Researcher: The target is a type II toxin-antitoxin system HicB family antitoxin from Gammaproteobacteria, possibly just one domain of it.

Target sequence: MQIAYPVELTKSHRSVSIAFPDLPDASTKCAAGQEGDAAIALLVDGLEQCIKERSEIPRPSRRRGCPLVEPPVLVSAKVALYQAMQENGLSNVALAHELGTVEGTVRRMIDLRHRSHVDQVEAALALLGKRLIVTVRRT

Starting minibinder: QTEAEKFQKAFLEAMKNYNGSDVTVEYNLPGGFFREIPYSKEDFEELQRLYKEKGLSPEELLEAGDDIWDEALARQ

Folding the sequences together gives this model.
Amino acid sequence: MQIAYPVELTKSHRSVSIAFPDLPDASTKCAAGQEGDAAIALLVDGLEQCIKERSEIPRPSRRRGCPLVEPPVLVSAKVALYQAMQENGLSNVALAHELGTVEGTVRRMIDLRHRSHVDQVEAALALLGKRLIVTVRRT
Amino acid sequence: QTEAEKFQKAFLEAMKNYNGSDVTVEYNLPGGFFREIPYSKEDFEELQRLYKEKGLSPEELLEAGDDIWDEALARQ
């Protein structure tokens, strides 16, 4: 699954309101010109909350006229790992046993704030039958 | 460069490379945002036909592309 979510931007006076229709309680305001950084931060906050609650990551909808936002690449990989764990019914402890490591290592691998090594996340995904594919596009 | 001009550029490149398969038209927007518009081959062919037959401006092309996609979403 590609982790790219439609975002609603609404200008109001000297600010921009930002909302992700697919993520509950995902809205904020920022100063004009800051909406890119604010949108990414809000998206990561919403995804983090889903993981903390062990809830399903909402599927991105397709919305007419809405631009898309992606989280940073490492965050996307960690969300993919969390989703693969959910698909397999695995707790942090259970995955840690499969990897030959401790629960704290798995906890950090799905902590969107932790700066994990990507090869560690790739190895965990591979154990769960998933392969990351990196696409680079022109800006 | 306006969003309509960015869409037109992406559309024209997709049309140049078209091989009869489904096509995703995508382009970047300021601030790290982007658009990604998936068309079935039938819908992309319809957009090509409109463009070639009516000589659409960039703004008209974007609107037609959005309308075709909106109709595809409604068919879900």

Modeller: Every structure and outcome here is a computed prediction, not a laboratory measurement.

Researcher: Rate the binder changes p.Leu29Tyr, p.Phe34His and p.Glu36Arg together: do they help, hurt or leave predicted binding alone?

Modeller: They hurt badly, leaving no reliable placement for the binder. In the parent sequence, Phe34 on strand 2 forms a backbone hydrogen bond with target Leu68 and lies against target Leu68, Val69, Glu70 and Arg137. Binder Leu29 and Glu36 only graze the target. Histidine is less hydrophobic than phenylalanine, and Arg36 may repel target Arg137, but these effects can't be separated.

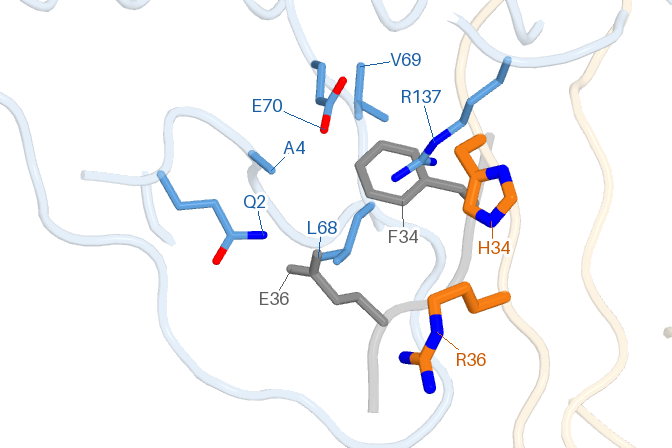
Changes p.Phe34His and p.Glu36Arg near target Leu68, Val69 and Arg137, with old side chains gray, new ones orange and target residues blue. In every panel, a dashed line is a polar contact in that particular model; the text follows the consensus of the predictions, so the two can differ.

Researcher: Tell me if p.Glu26Ala with p.Gly31Pro compromises predicted binding.

Modeller: No, it stays about level, and the parent sequence is kept. On binder strand 1, Ala26 gives up a salt bridge and only brushes target Arg137, while Asn28 gains contact with target Thr139. Binder loop position 31 skims target Gly36 either way. That salt bridge appears dispensable here.

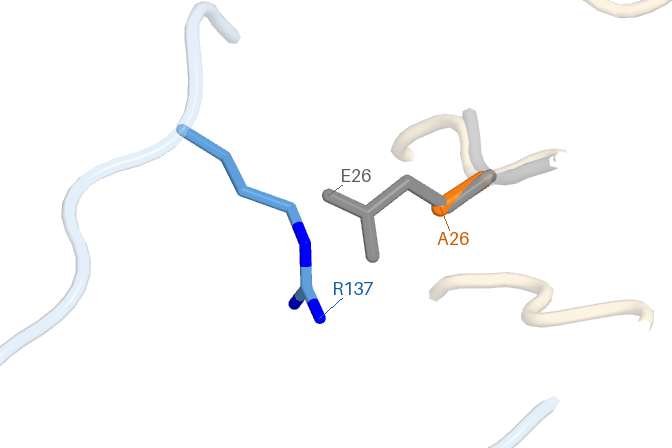
Change p.Glu26Ala beside target Arg137.

Researcher: Up, down or flat: predicted binding after p.Asn28Thr and p.Asp66Arg?

Modeller: Up, and this design becomes the parent sequence. Binder Asn28 hydrogen-bonds to the backbone of target Arg138, whereas Thr28 rests against target Arg137. Binder Phe34 also reaches target Ala4, and binder Arg35 gains a hydrogen bond to the backbone of target Gly65. Position 66, on binder helix 3, has no lasting contact before or after. Threonine suits strands and may steady this one, though neither change is isolated.

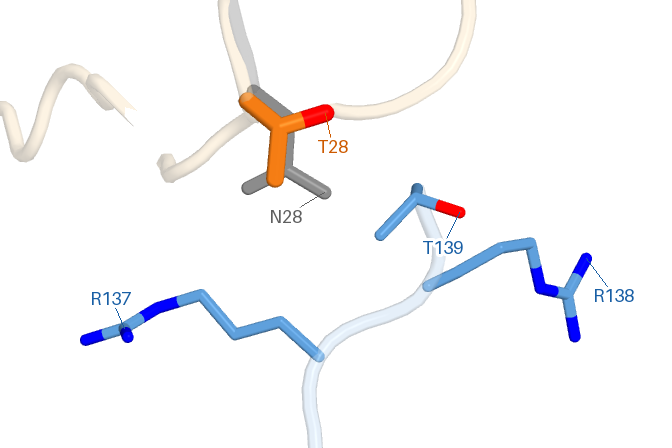
Change p.Asn28Thr beside target Arg137, Arg138 and Thr139.

Researcher: How do p.Leu29Tyr and p.Leu73Phe rate in the prediction?

Modeller: They hurt considerably. Tyr29, on binder strand 1, presses on target Pro67, which leucine only grazed. On binder helix 3, Leu73 touches target Arg64 but Phe73 touches Arg62, and Trp69 makes the opposite switch. The contacts don't clearly explain the drop, though both designs containing Tyr29 fare poorly.

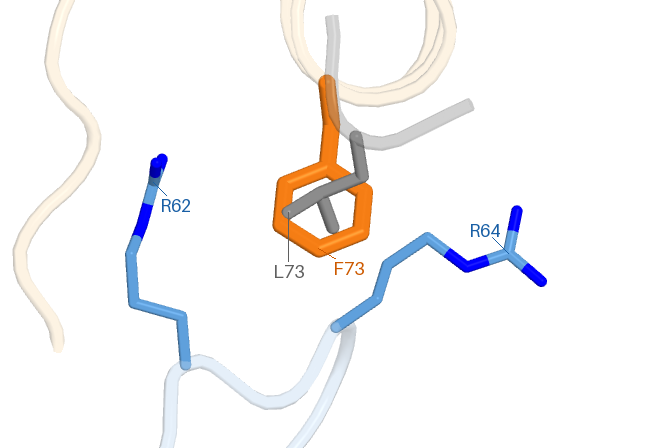
Change p.Leu73Phe with target Arg62 and Arg64.

Researcher: Do p.Phe33Trp, p.Arg35Tyr and p.Asp70Tyr compromise predicted binding?

Modeller: Yes, severely, with no dependable bound arrangement. Binder Phe33, on strand 2, normally nestles among target Val7, Leu9, Glu35, Gly36, Ala39, Pro67 and Val69, a largely hydrophobic pocket that tryptophan may overfill. The tyrosines also replace binder Arg35, which bonds to the backbone of target Gly65, and binder Asp70, which pairs with target Arg64. Any of these could matter.

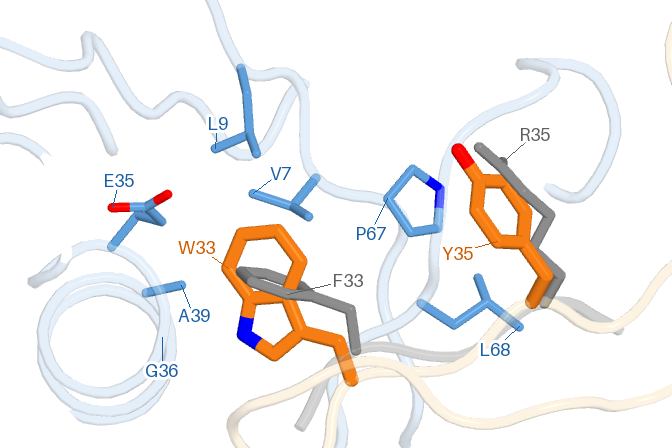
Changes p.Phe33Trp and p.Arg35Tyr near target Val7, Leu9, Ala39 and Pro67.

Researcher: Which way does predicted binding go after p.Gly31Pro and p.Arg35Met?

Modeller: Down. Binder Met35 lies along target Cys66 and Pro67, but its side chain can't donate arginine's hydrogen bond to the backbone of target Gly65. Binder Pro31 still just skims target Gly36. Since that proline was tolerated earlier, losing the arginine is the likelier cause.

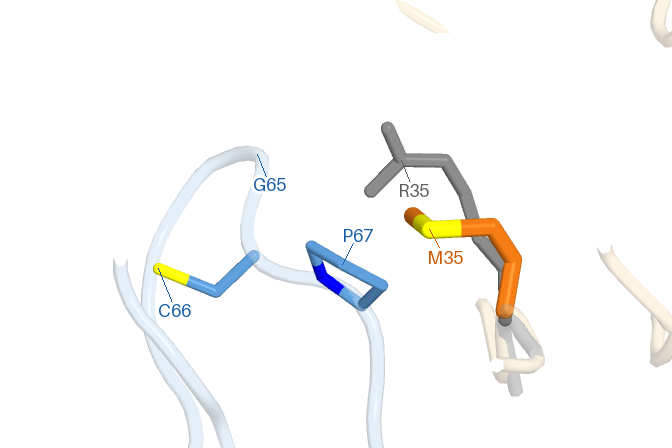
Change p.Arg35Met beside target Gly65, Cys66 and Pro67.

Researcher: Rate p.Phe33Asp with p.Phe34Ser: helpful, harmful or neutral in the prediction?

Modeller: Very harmful, and the model can't settle on a complex. In the parent sequence, binder Phe33 fills the pocket around target Val7 and Leu9, and binder Phe34 covers target Leu68, Val69 and Arg137. Small polar replacements probably lose that hydrophobic burial, and aspartate would bring a charge into the pocket.

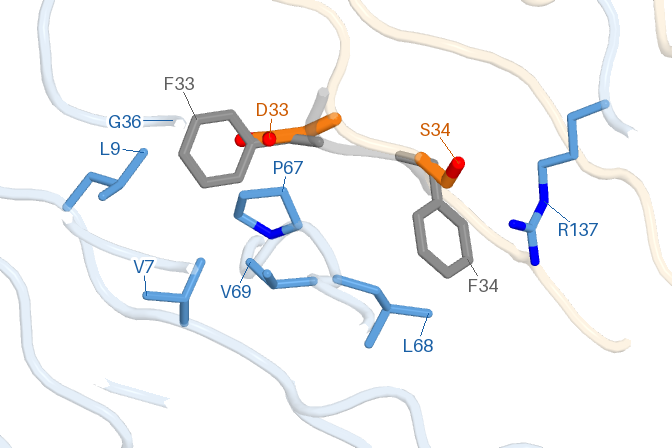
Changes p.Phe33Asp and p.Phe34Ser laid onto the parent's pose, near target Val7, Leu9, Leu68 and Val69.

Researcher: Tell me if p.Gln8Arg with p.Arg66Glu compromises predicted binding.

Modeller: It doesn't; it strengthens it, giving a new parent sequence. Unlike arginine, binder Glu66 engages the target, lying against Arg64 and hydrogen-bonding to the backbone of Gly65. Binder Arg35 moves its hydrogen bond to the backbone of target Cys66 and settles against Gly65 and Pro67, although binder Thr28 and Phe34 lose their recently gained contacts. An acid plausibly suits this arginine-rich target loop. Position 8, on binder helix 1, stays clear of the target, but its change could contribute indirectly.

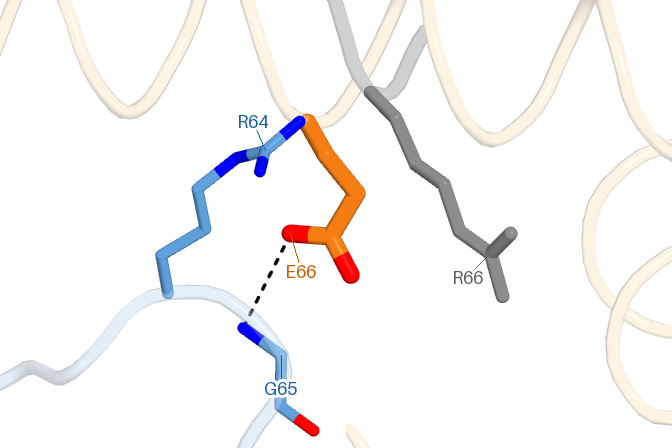
Change p.Arg66Glu beside target Arg64 and Gly65.

Researcher: Up, down or flat in the prediction: p.Glu26Ala, p.Phe33Trp and p.Glu36His?

Modeller: Far down, with no trustworthy docking. Binder Glu26 and Glu36 both form salt bridges with target Arg137 in the parent sequence, and both acids are removed. Ala26 was tolerated earlier, so suspicion falls on losing Glu36 too, or on tryptophan crowding the pocket that holds binder Phe33.

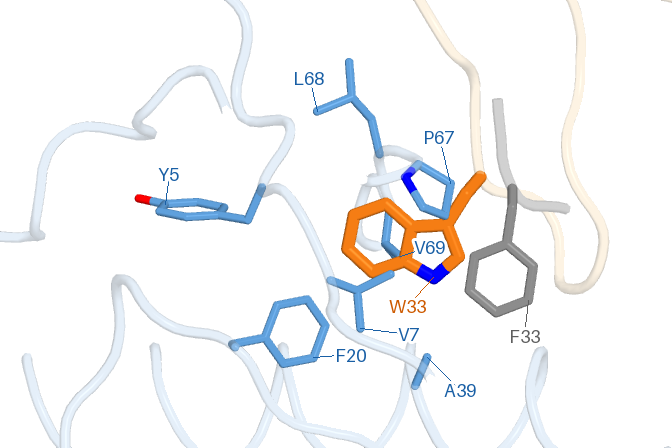
Change p.Phe33Trp laid onto the parent's pose, among target Tyr5, Val7, Phe20 and Val69.

Researcher: Do p.Arg35Lys and p.Leu73Val help or hurt predicted binding?

Modeller: They hurt a great deal. Binder Lys35 keeps the charge and still touches target Gly65 and Pro67, but loses the hydrogen bond to Cys66. The shorter binder Val73 scarcely reaches target Arg62. Binder Glu63 also loses its salt bridge to target Arg64, and binder Trp69 its contact with Arg63. Charge alone may not replace arginine's hydrogen-bonding geometry, though the valine could share the blame.

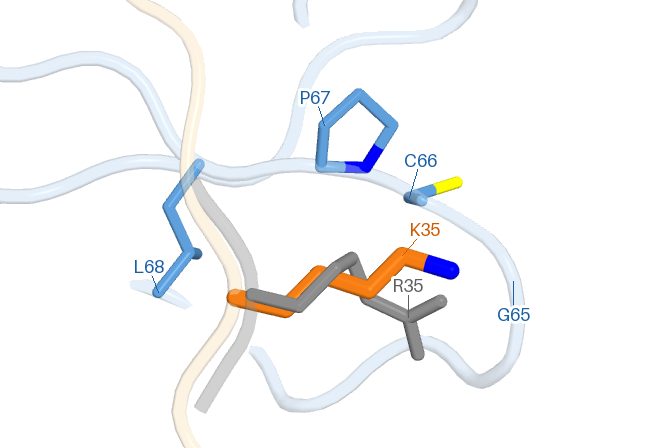
Change p.Arg35Lys beside target Gly65, Cys66 and Pro67.

Researcher: Is predicted binding compromised by p.Arg35Glu and p.Glu66Ala?

Modeller: Yes, heavily. Binder Glu35 touches only target Pro67, and binder Ala66 hardly reaches target Arg64, so the hydrogen bonds to the backbone of target Gly65 and Cys66 go. Binder Glu63, Trp69 and Leu73 lose contacts with the loop's arginines too, suggesting that the whole grip on this loop loosens.

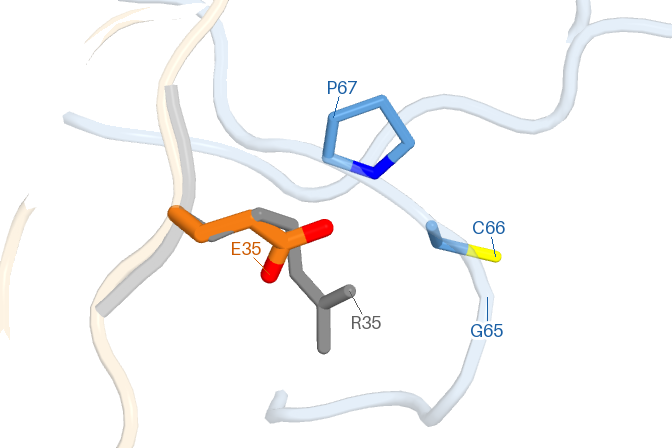
Change p.Arg35Glu beside target Gly65, Cys66 and Pro67.

Researcher: Where does predicted binding go after p.Glu63Ile and p.Glu66Val?

Modeller: Sharply down. Both glutamates on binder helix 3 engage target Arg64, and neither hydrophobic replacement keeps a stable contact. Binder Asp67 loses its salt bridge to that arginine, and binder Arg35 its bond to target Cys66. New contacts from binder strand 1 to target Arg137 don't compensate. The loop seems to favor an acidic helix face.

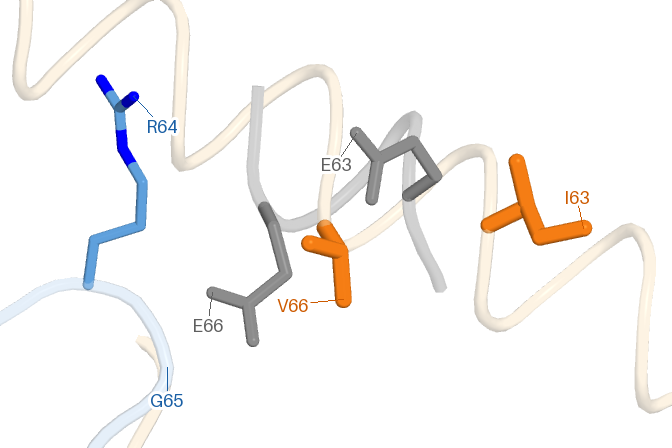
Changes p.Glu63Ile and p.Glu66Val near target Arg64 and Gly65.

Researcher: Rate the predicted effect of p.Tyr27Phe, p.Glu42Lys and p.Asp70Gln.

Modeller: They help, and all carry forward into the parent sequence. Binder Gln70 leans on target Arg64, as Asp70 does just before the change, by then without its earlier salt bridge. Binder positions 27, on strand 1, and 42, on helix 2, make no lasting contact either way. Binder Thr28 gains contact with target Thr139, but the contacts explain little, and no single change earns the credit.

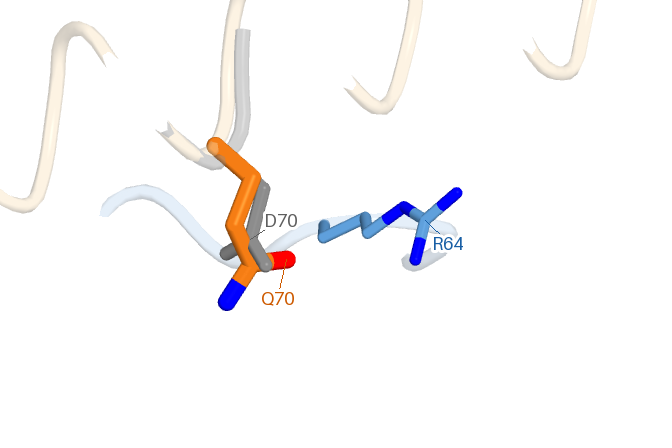
Change p.Asp70Gln beside target Arg64.

Researcher: Tell me if p.Phe33Lys with p.Asp67Gln compromises predicted binding.

Modeller: Yes, drastically, and the binder's position becomes uncertain. Lysine would put a charge where binder Phe33 meets target Leu9, Ala39 and Val69, and neutral Gln67 can't keep the binder's salt bridge to target Arg64. Either could be costly.

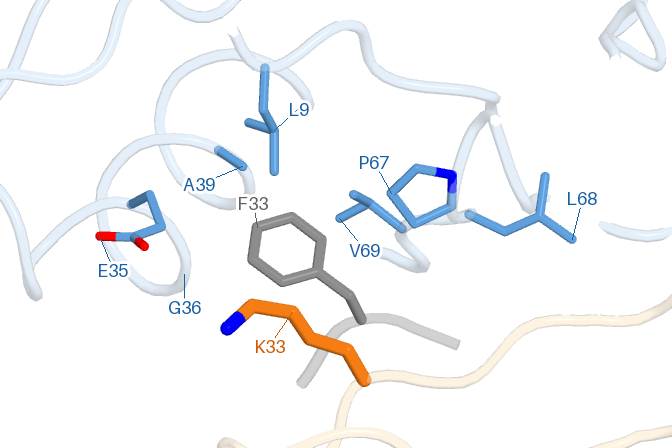
Change p.Phe33Lys laid onto the parent's pose, among target Leu9, Ala39, Pro67 and Val69.

Researcher: Up, down or flat: predicted binding after p.Glu66Arg and p.Gln70Met?

Modeller: Far down, without a credible complex. Both binder positions normally touch target Arg64, and Glu66 also bonds to the backbone of target Gly65. Arg66 may repel the loop, but an earlier parent sequence accommodated it, so the methionine or the other intervening changes may matter too.

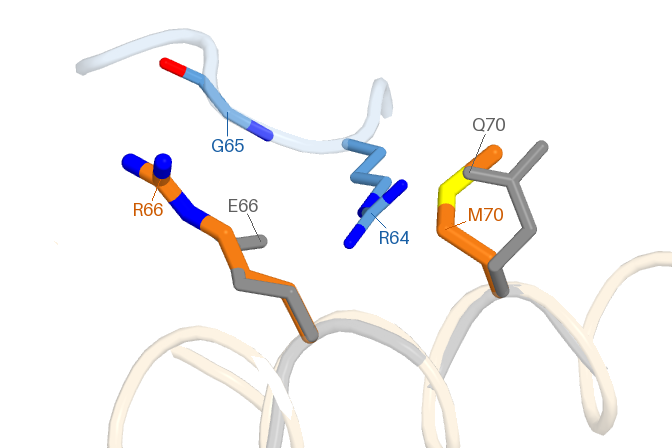
Changes p.Glu66Arg and p.Gln70Met laid onto the parent's pose, near target Arg64 and Gly65.

Researcher: In the prediction, do p.Arg35Glu and p.Asp67Glu help, hurt or do neither?

Modeller: They hurt greatly. Binder Glu35 again retains only target Pro67, and binder Glu67 misses the salt bridge aspartate makes with target Arg64. Binder Glu66 trades its bond to target Gly65 for a salt bridge with Arg64, and binder Glu36 pairs with target Arg62. The new charge pairs apparently can't replace the lost contacts.

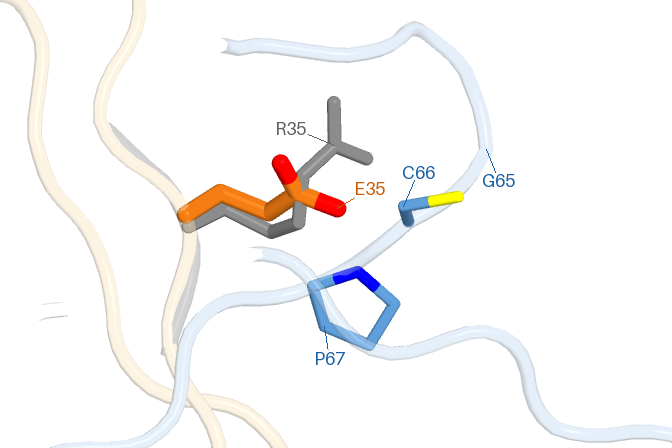
Change p.Arg35Glu near target Gly65, Cys66 and Pro67.

Researcher: Do p.Glu26Asp, p.Glu36Ala and p.Glu66Arg compromise predicted binding?

Modeller: Yes, badly, and no convincing complex emerges. Binder Glu36 normally hydrogen-bonds to target Gln2, touches Leu68 and pairs with Arg137, a reach that alanine lacks. The shorter binder Asp26 may also miss target Arg137, while binder Arg66 reverses a charge facing target Arg64. Their individual costs are unresolved.

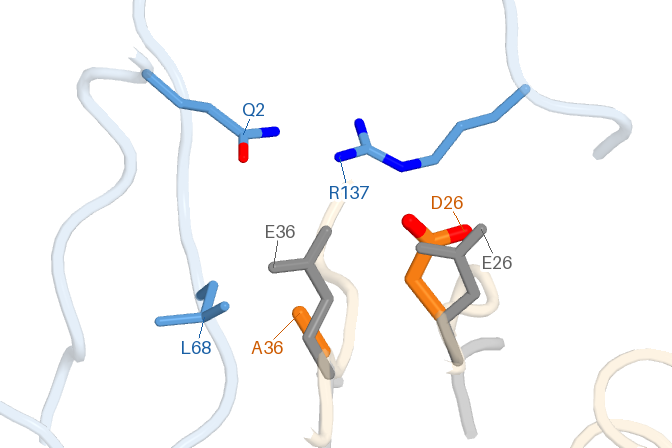
Changes p.Glu36Ala and p.Glu26Asp near target Gln2, Leu68 and Arg137.

Researcher: Which design is best overall?

Modeller: The one carrying p.Gln8Arg, p.Tyr27Phe, p.Asn28Thr, p.Glu42Lys, p.Asp66Glu and p.Asp70Gln relative to the start. It is predicted to bind far better than the starting design, with a confidently modelled interface.

Final sequence: QTEAEKFRKAFLEAMKNYNGSDVTVEFTLPGGFFREIPYSKKDFEELQRLYKEKGLSPEELLEAGEDIWQEALARQ

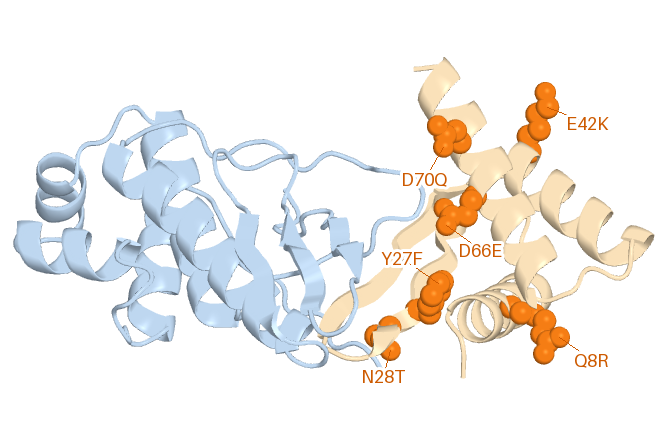
The final complex, with the target pale blue, the binder pale orange and side chains that differ from the start as orange spheres.

Researcher: What does this target want from a binder?

Modeller: The predictions favor a strand with an aromatic core and polar flanks. Binder Phe33 fills the pocket around target Val7, Leu9 and Val69, and binder Phe34 lies over target Leu68 while pairing with its backbone. Binder Arg35 hydrogen-bonds to the target loop's backbone. Binder Glu36 pairs with target Arg137, as does the apparently more dispensable Glu26, and binder Thr28 meets target Thr139.

They also favor an acidic helix facing target Arg62, Arg63 and Arg64. Binder Glu63, Glu66 and Asp67 supply the acids, while Trp69, Gln70 and Leu73 rest against the arginines.

On the binder, the predictions argue against charge or extra bulk at 33, polar replacements at 34, tyrosine at 29, replacing Arg35, Glu36 or Leu73, and stripping the acids at 63, 66 and 67. Every design combines changes, so each preference remains an inference.